Changes to a minibinder against a DUF7768 domain-containing protein

The target was a DUF7768 domain-containing protein from Oscillospiraceae.

Target sequence: MEKAFAYICASEEAAPRLLKRYCRKVYELGYIPICPRLSDGQYLALESPDEKRTFYSIARQKLGRCRMLVVCGNEISTAMTAEIGQAEKRNLICTTLDGLAKIKGPEEKRPPLTTPFFTGII

Starting binder: SSADSSFKGAPFPDIEFVLFRRQLARMLENPEKFDEEQRDFYEEKAEIYDDEHKKVLLELIEKVNQ

This is the structural model for those sequences.
């Protein structure tokens, strides 16, 4: 029952309550949410340039250990674009939270697992 | 800069579609760098799009699977 790590990619302006909601949704979909602002951002003083650099270094290392990056919200900031680019360079799955929910949501709400046009290609 | 044109340029622009197209393009270029689980994920994702998006995505997926 191994769960993969999923990196929470969200606007810098997302409040902690909203970030927790994103993490909860990702958890409900069967992944371990990784959200550095809710963890390392709680003990690092991000107004300090040195600690801010450390925070981004830690976040980058955590991203490299994730299976996927999950874009949360409906806008892409410059910082989010950089995170997406890092995930794509590492060949991680890159998806939105809404898109992930439609694929991995409760079984009674998902489409059938049959994908005829791809099953014959393998 | 925060409004990357790649996320607004398609006839049916959305963040999810842009991310998906970029992933398919990378898989076309270097198919050996992607495992079966990743391909299965994106094949299932194609099923959630409407008919016009699905047509574009199916053409791209077919090229990846050649």
């Amino acid at each position: 029952m191994e769960k993969a790590f999923a990196y929470i990619c969200a606007s810098e302006e997302a409040a902690p309550r909203l970030l927790k909601r994103y993490c909860r949704k990702v958890y409900e979909l069967g992944y371990i949410p990784i959200c550095p602002r809710l963890s390392d951002g709680q003990y690092l003083a991000l107004e300090s340039p040195d600690e801010k650099r450390t925070f981004y270094s830690i976040a980058r290392q955590k991203l490299g250990r994730c299976r996927m990056l999950v874009v949360c919200g409906n806008e892409i900031s410059t910082a989010m674009t950089a995170e997406i680019g890092q995930a794509e360079k590492r060949n991680l799955i890159c998806t939105t939270l809404d898109g992930l929910a439609k694929i991995k949501g409760p079984e009674e709400k998902r489409p059938p697992l049959t994908t005829p046009f791809f099953t014959g290609i393998i | 800069s925060s409004a990357d044109s790649s996320f607004k340029g398609a006839p049916f622009p959305d963040i999810e579609f842009v991310l998906f197209r970029r992933q398919l393009a990378r898989m076309l270029e270097n198919p050996e760098k992607f495992d079966e689980e990743q391909r299965d994920f994106y094949e299932e994702k194609a099923e959630i799009y409407d008919d016009e998006h699905k047509k574009v995505l199916l053409e791209l997926i077919e090229k990846v699977n050649q």

All structures here were predicted, and every outcome rests on scoring those modelled interfaces rather than on measurement.

The first mutant, R22H with F41L, was a far poorer predicted binder than the starting design. On binder helix 1, Arg22 had formed a salt bridge with target Glu88, while Phe41 on helix 2 lay against target Ile93, Thr95, Leu100, Ile103 and Lys104. No reliable pose emerged. Histidine is short and mostly neutral, and leucine covers less surface, so either could have been responsible.

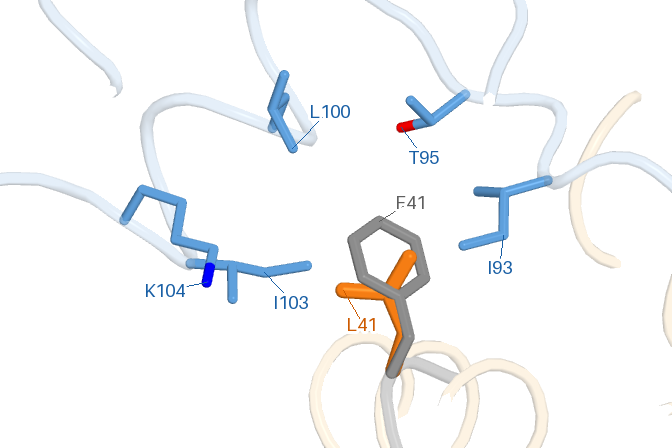
F41L beside target Ile93, Leu100 and Ile103, with old side chains gray, new ones orange and target residues blue. The close-ups each come from a single predicted structure, whose polar contacts are dashed; the text counts only contacts that most of the models share.

S2D, L19K and E47Q together underperformed badly in silico, leaving the binder's placement uncertain. Of these binder residues, only Leu19 had held steady contacts, with target Cys94 and Thr95. Putting a charge into that packed site was the likeliest cause.

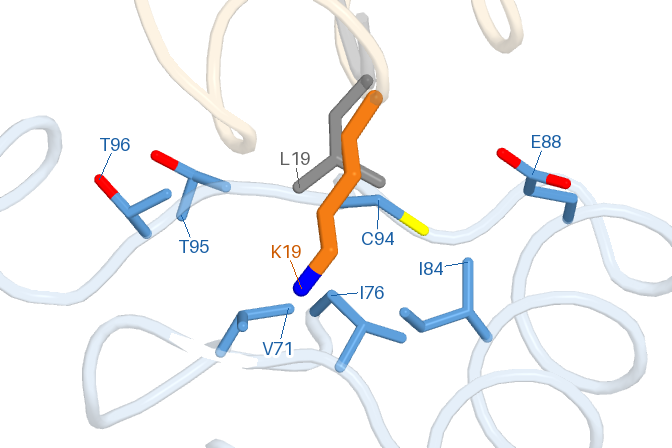
L19K overlaid on the earlier pose, near target Cys94 and Thr95.

Combining D35E, E36F and Y42D was predicted to diminish binding sharply, with no dependable pose. Binder Asp35 had paired with target Arg67, and Tyr42 had rested on target Ile93 and hydrogen-bonded to the Cys94 backbone. Glutamate keeps the charge at 35, so I suspected the exchange of a ring for aspartate against this strand.

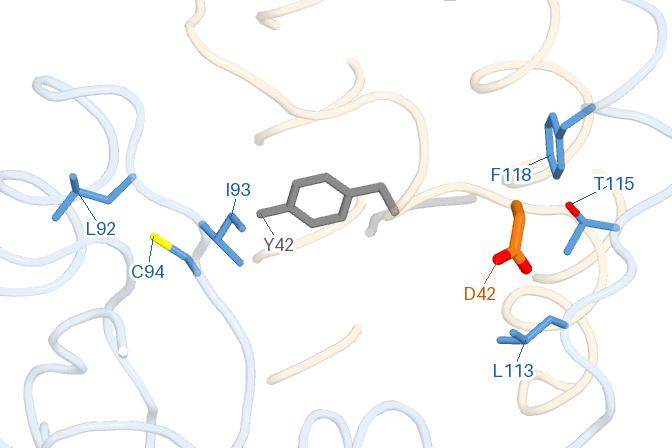
Y42D overlaid on the earlier pose, near target Ile93 and Cys94.

A mutant carrying E16S, L19V and E37R was much less likely to bind, by the model, which could not place it reliably. It shortened the binder side chains touching target Thr96, Cys94 and Thr95. It also reversed the charge of Glu37, a partner of target Arg67, plausibly creating repulsion.

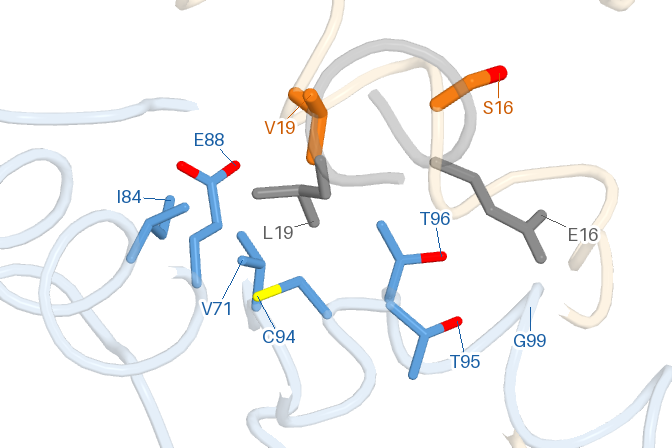
L19V and E16S near target Cys94, Thr95 and Thr96.

F41W, E44K and K54N left predicted binding about level, and the starting design remained the current lead. In a shifted pose, binder Trp41 kept the phenylalanine's contacts and reached target Met68, suggesting room for a larger ring. Lys44 only grazed target Ile103, where glutamate had packed, and position 54 stayed out of steady contact.

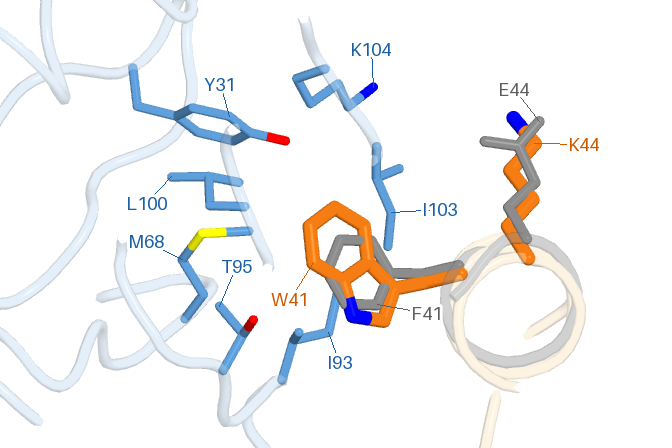
F41W and E44K near target Met68, Ile93 and Ile103.

With R22E, Q23K and E37N, the design was far inferior by the score and lacked a trustworthy pose. Binder Gln23 had only brushed target Leu92. The other changes removed salt-bridge partners for target Glu88 and Arg67, and Glu22 would probably repel Glu88.

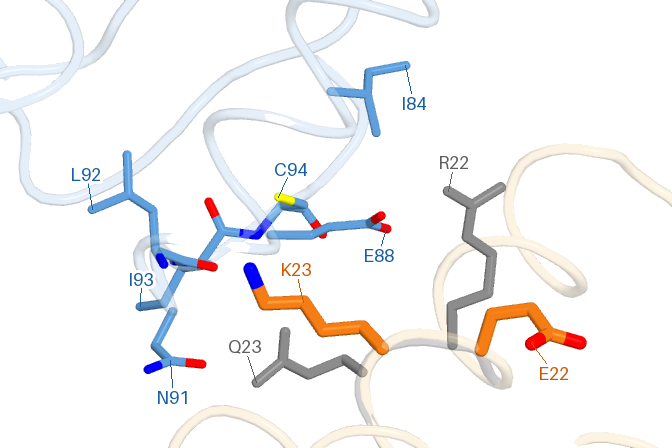
R22E and Q23K overlaid on the earlier pose, near target Glu88 and Leu92.

E37Y, F41Y and L58I made a much poorer predicted binder, again without a settled pose. Binder Leu58 had made no steady contact. Since tryptophan had fitted at 41, size seemed an unlikely problem; a hydroxyl in that largely nonpolar site, or the lost acid opposite target Arg67, was more plausible.

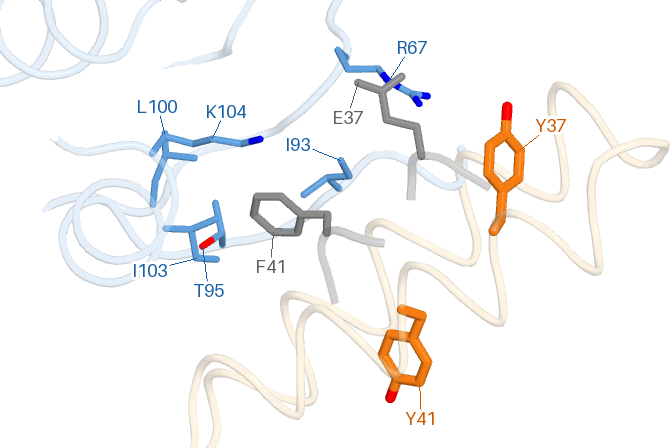
F41Y and E37Y overlaid on the earlier pose, near target Arg67, Ile93 and Leu100.

The P13E and I48F mutant outperformed the starting design in silico and became the current lead. Binder position 13 made no steady contact either way. On helix 2, Ile48 had touched target Lys102, whereas Phe48 also covered Ile103 and Pro111, suggesting useful extra nonpolar packing. The pose shifted too, bringing binder Gln23 to target Glu88 and Cys94, and Leu24 to target Ile122.

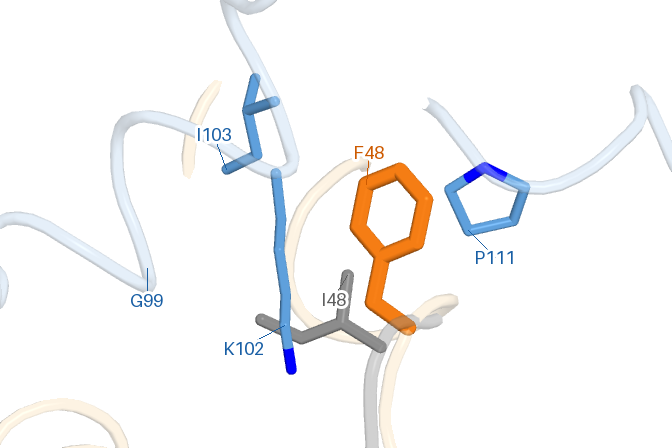
I48F beside target Lys102, Ile103 and Pro111.

Adding E43G and L57M was predicted to diminish binding. In the current lead, binder Glu43 touched target Ile122, and Leu57 on helix 3 touched target Phe118. Both contacts vanished as the pose moved, hinting that the target's C-terminal loop mattered. Glycine may also have loosened helix 2.

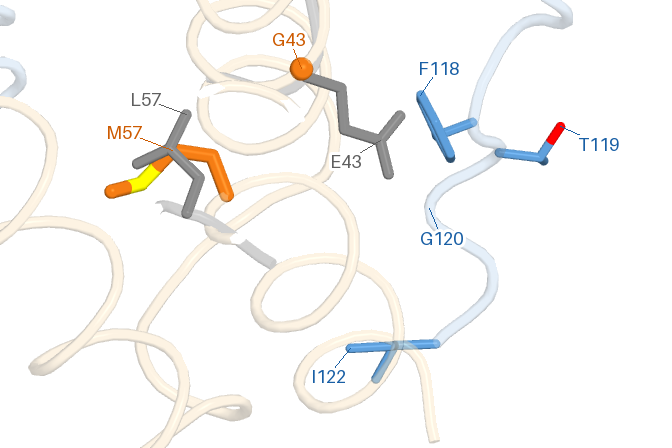
E43G and L57M near target Phe118 and Ile122.

F41T with E47D underperformed the current lead in silico. Of the ring's target partners, binder Thr41 retained only Ile103. Glu47 had lain against target Pro116 and Phe117 and hydrogen-bonded to the backbone of Phe117 and Phe118, but Asp47 merely skimmed Leu113 in the altered pose. Both replacements were probably too short.

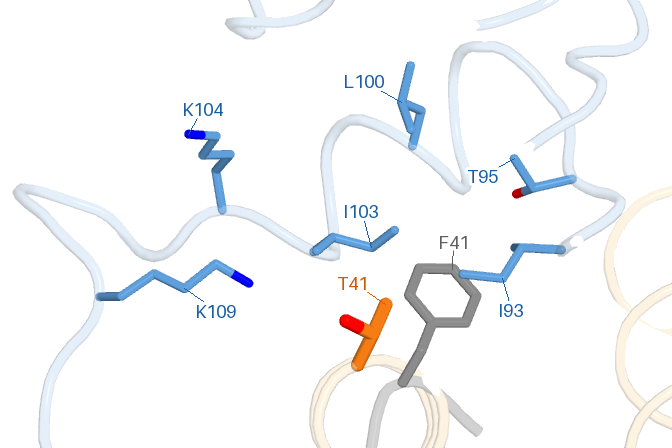
F41T near target Ile93, Leu100 and Ile103.

Q23H, Y49F and D50S were about even with the current lead by the score and were not kept. Binder His23 gave up glutamine's contacts with target Glu88 and Cys94, only just reaching Leu92. A salt bridge from binder Arg26 to Glu88 may have compensated. Loop positions 49 and 50 had no steady contacts.

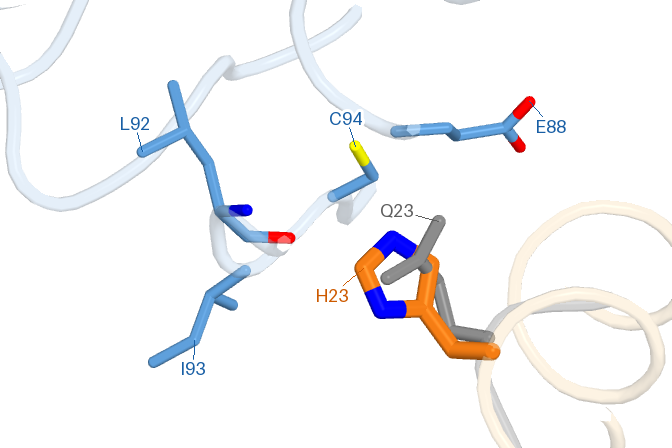
Q23H near target Glu88, Leu92 and Cys94.

The L19F, R26P and L57K mutant was far less likely to bind, by the model, and had no reliable pose. Binder Leu19 had touched target Thr95, Leu57 had touched Phe118, and Arg26 had hydrogen-bonded to Asn91 and the Glu88 backbone. Proline cannot donate those bonds and could kink helix 1, so the larger ring at 19 could not be judged alone.

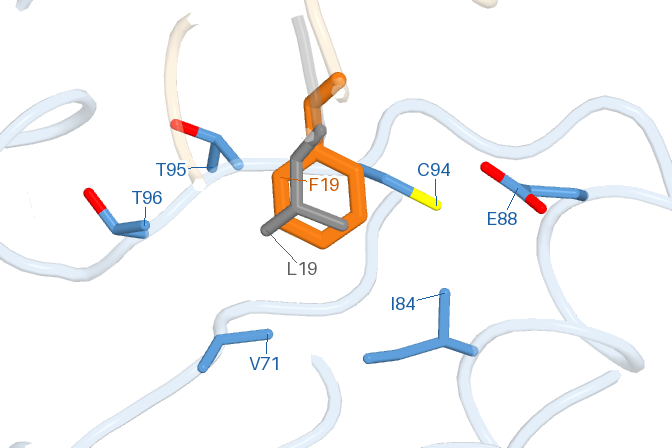
L19F near target Cys94 and Thr95.

F7L, F12M and Y49F gave a better predicted binder, which took over as the current lead. In the binder's opening loop, Phe7 had scarcely reached target Glu75, whereas Leu7 settled against Thr81 and Ile84. Met12 met target Gly73, Asn74 and Thr96, where phenylalanine had made no steady contact, and binder Lys8 gained a hydrogen bond to target Thr78. Flexible aliphatic chains may have suited this surface better than rings. Phe49 still had no steady partner.

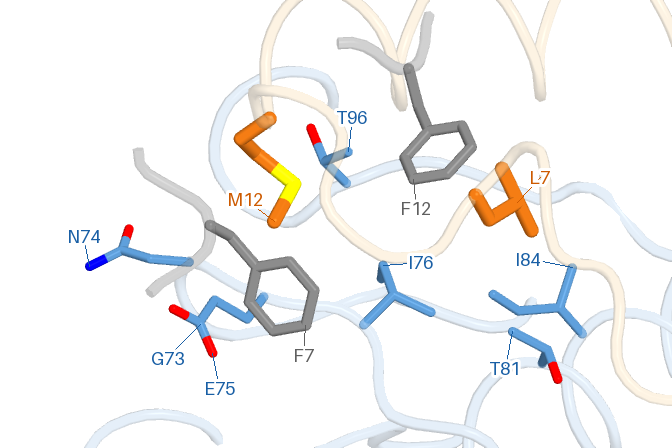
F12M and F7L near target Asn74, Thr81, Ile84 and Thr96, with the old binder overlaid on the new pose.

D4N, L57Y and I61V proved inferior by the score. Binder Asn4 pressed closer to target Thr81, and Tyr57 added target Phe117 to its Phe118 contact. Val61, however, lost isoleucine's hold on target Phe118 and Ile121, which may have outweighed those gains.

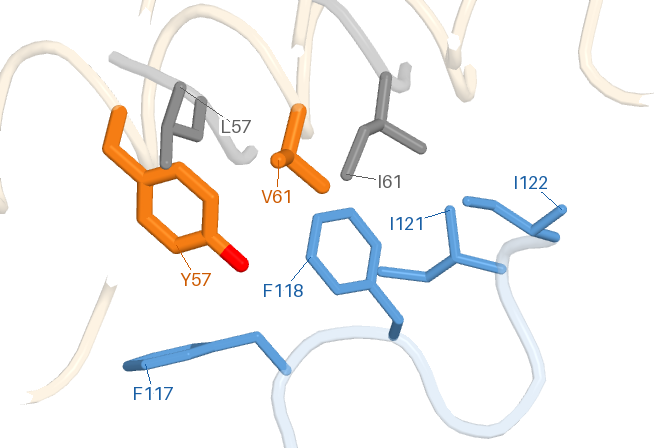
I61V and L57Y near target Phe117, Phe118 and Ile121.

P11S, D14E and E47Q were predicted to boost binding, and this mutant became the current lead. Binder positions 11 and 14 had no steady contacts. Gln47 lay against target Leu113 and Phe117, giving up glutamate's backbone hydrogen bonds; a neutral amide might suit those nonpolar neighbours. Binder Glu16 gained hydrogen bonds to target Thr95 and the Thr96 and Gly99 backbone. Yet some of these had appeared in poorer mutants, as had E47Q, so the contacts did not fully explain the gain.

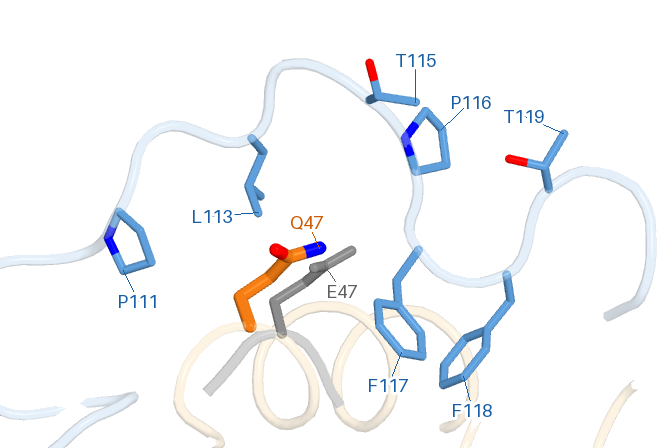
E47Q near target Leu113, Phe117 and Phe118.

K8I, Q23H and E59N underperformed the current lead heavily in silico. Binder Ile8 touched target Ser77 and Thr81 but could not replace lysine's hydrogen bond to Thr78. His23 lost glutamine's packing and backbone hydrogen bond at target Cys94, and position 59 had no steady contact. Q23H had been tolerated earlier, which pointed toward K8I, although the background had since changed.

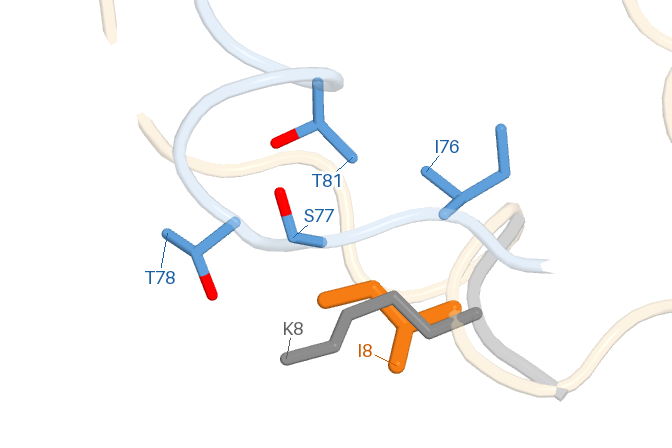
K8I near target Ser77, Thr78 and Thr81.

The best design overall carried F7L, P11S, F12M, P13E, D14E, E47Q, I48F and Y49F. It was a far better predicted binder than the start, with a confidently modelled interface.

Final binder: SSADSSLKGASMEEIEFVLFRRQLARMLENPEKFDEEQRDFYEEKAQFFDDEHKKVLLELIEKVNQ

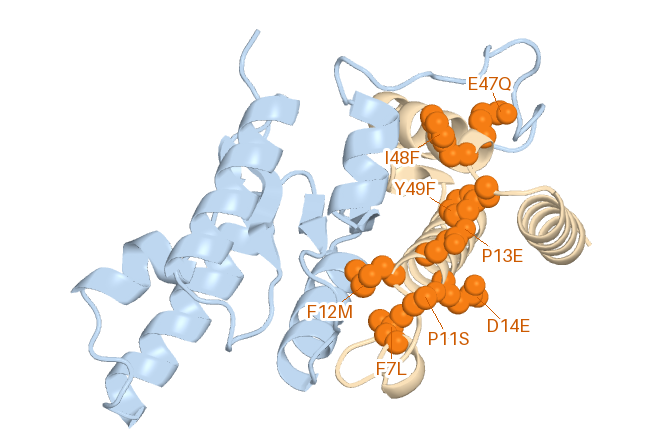
The final complex, with the target pale blue, the binder pale orange and side chains differing from the start as orange spheres.

Because changes always came in groups, the preferences at single positions remained inferences. The predictions favored a nonpolar centre, with phenylalanine or perhaps tryptophan at binder position 41 against target Ile93, Leu100 and Ile103, Tyr42 alongside, and Phe48 reaching target Pro111. Around it they favored complementary charges: binder Arg22 and Arg26 toward target Glu88, and Asp35 and Glu37 toward target Arg67.

At one edge, the predictions favored aliphatic Leu7 and Met12 on the binder, with Lys8 and Glu16 hydrogen-bonding to target threonines. At the other, they favored covering target Phe117 and Phe118 with binder Glu43, Gln47, Leu57 and Ile61. They argued against reversing or removing the paired charges, shrinking side chains at 41, 42 or 61, and putting proline or glycine within the contacting helices. Binder Leu19 also seemed best left alone, since every mutant that replaced it fared far worse in silico.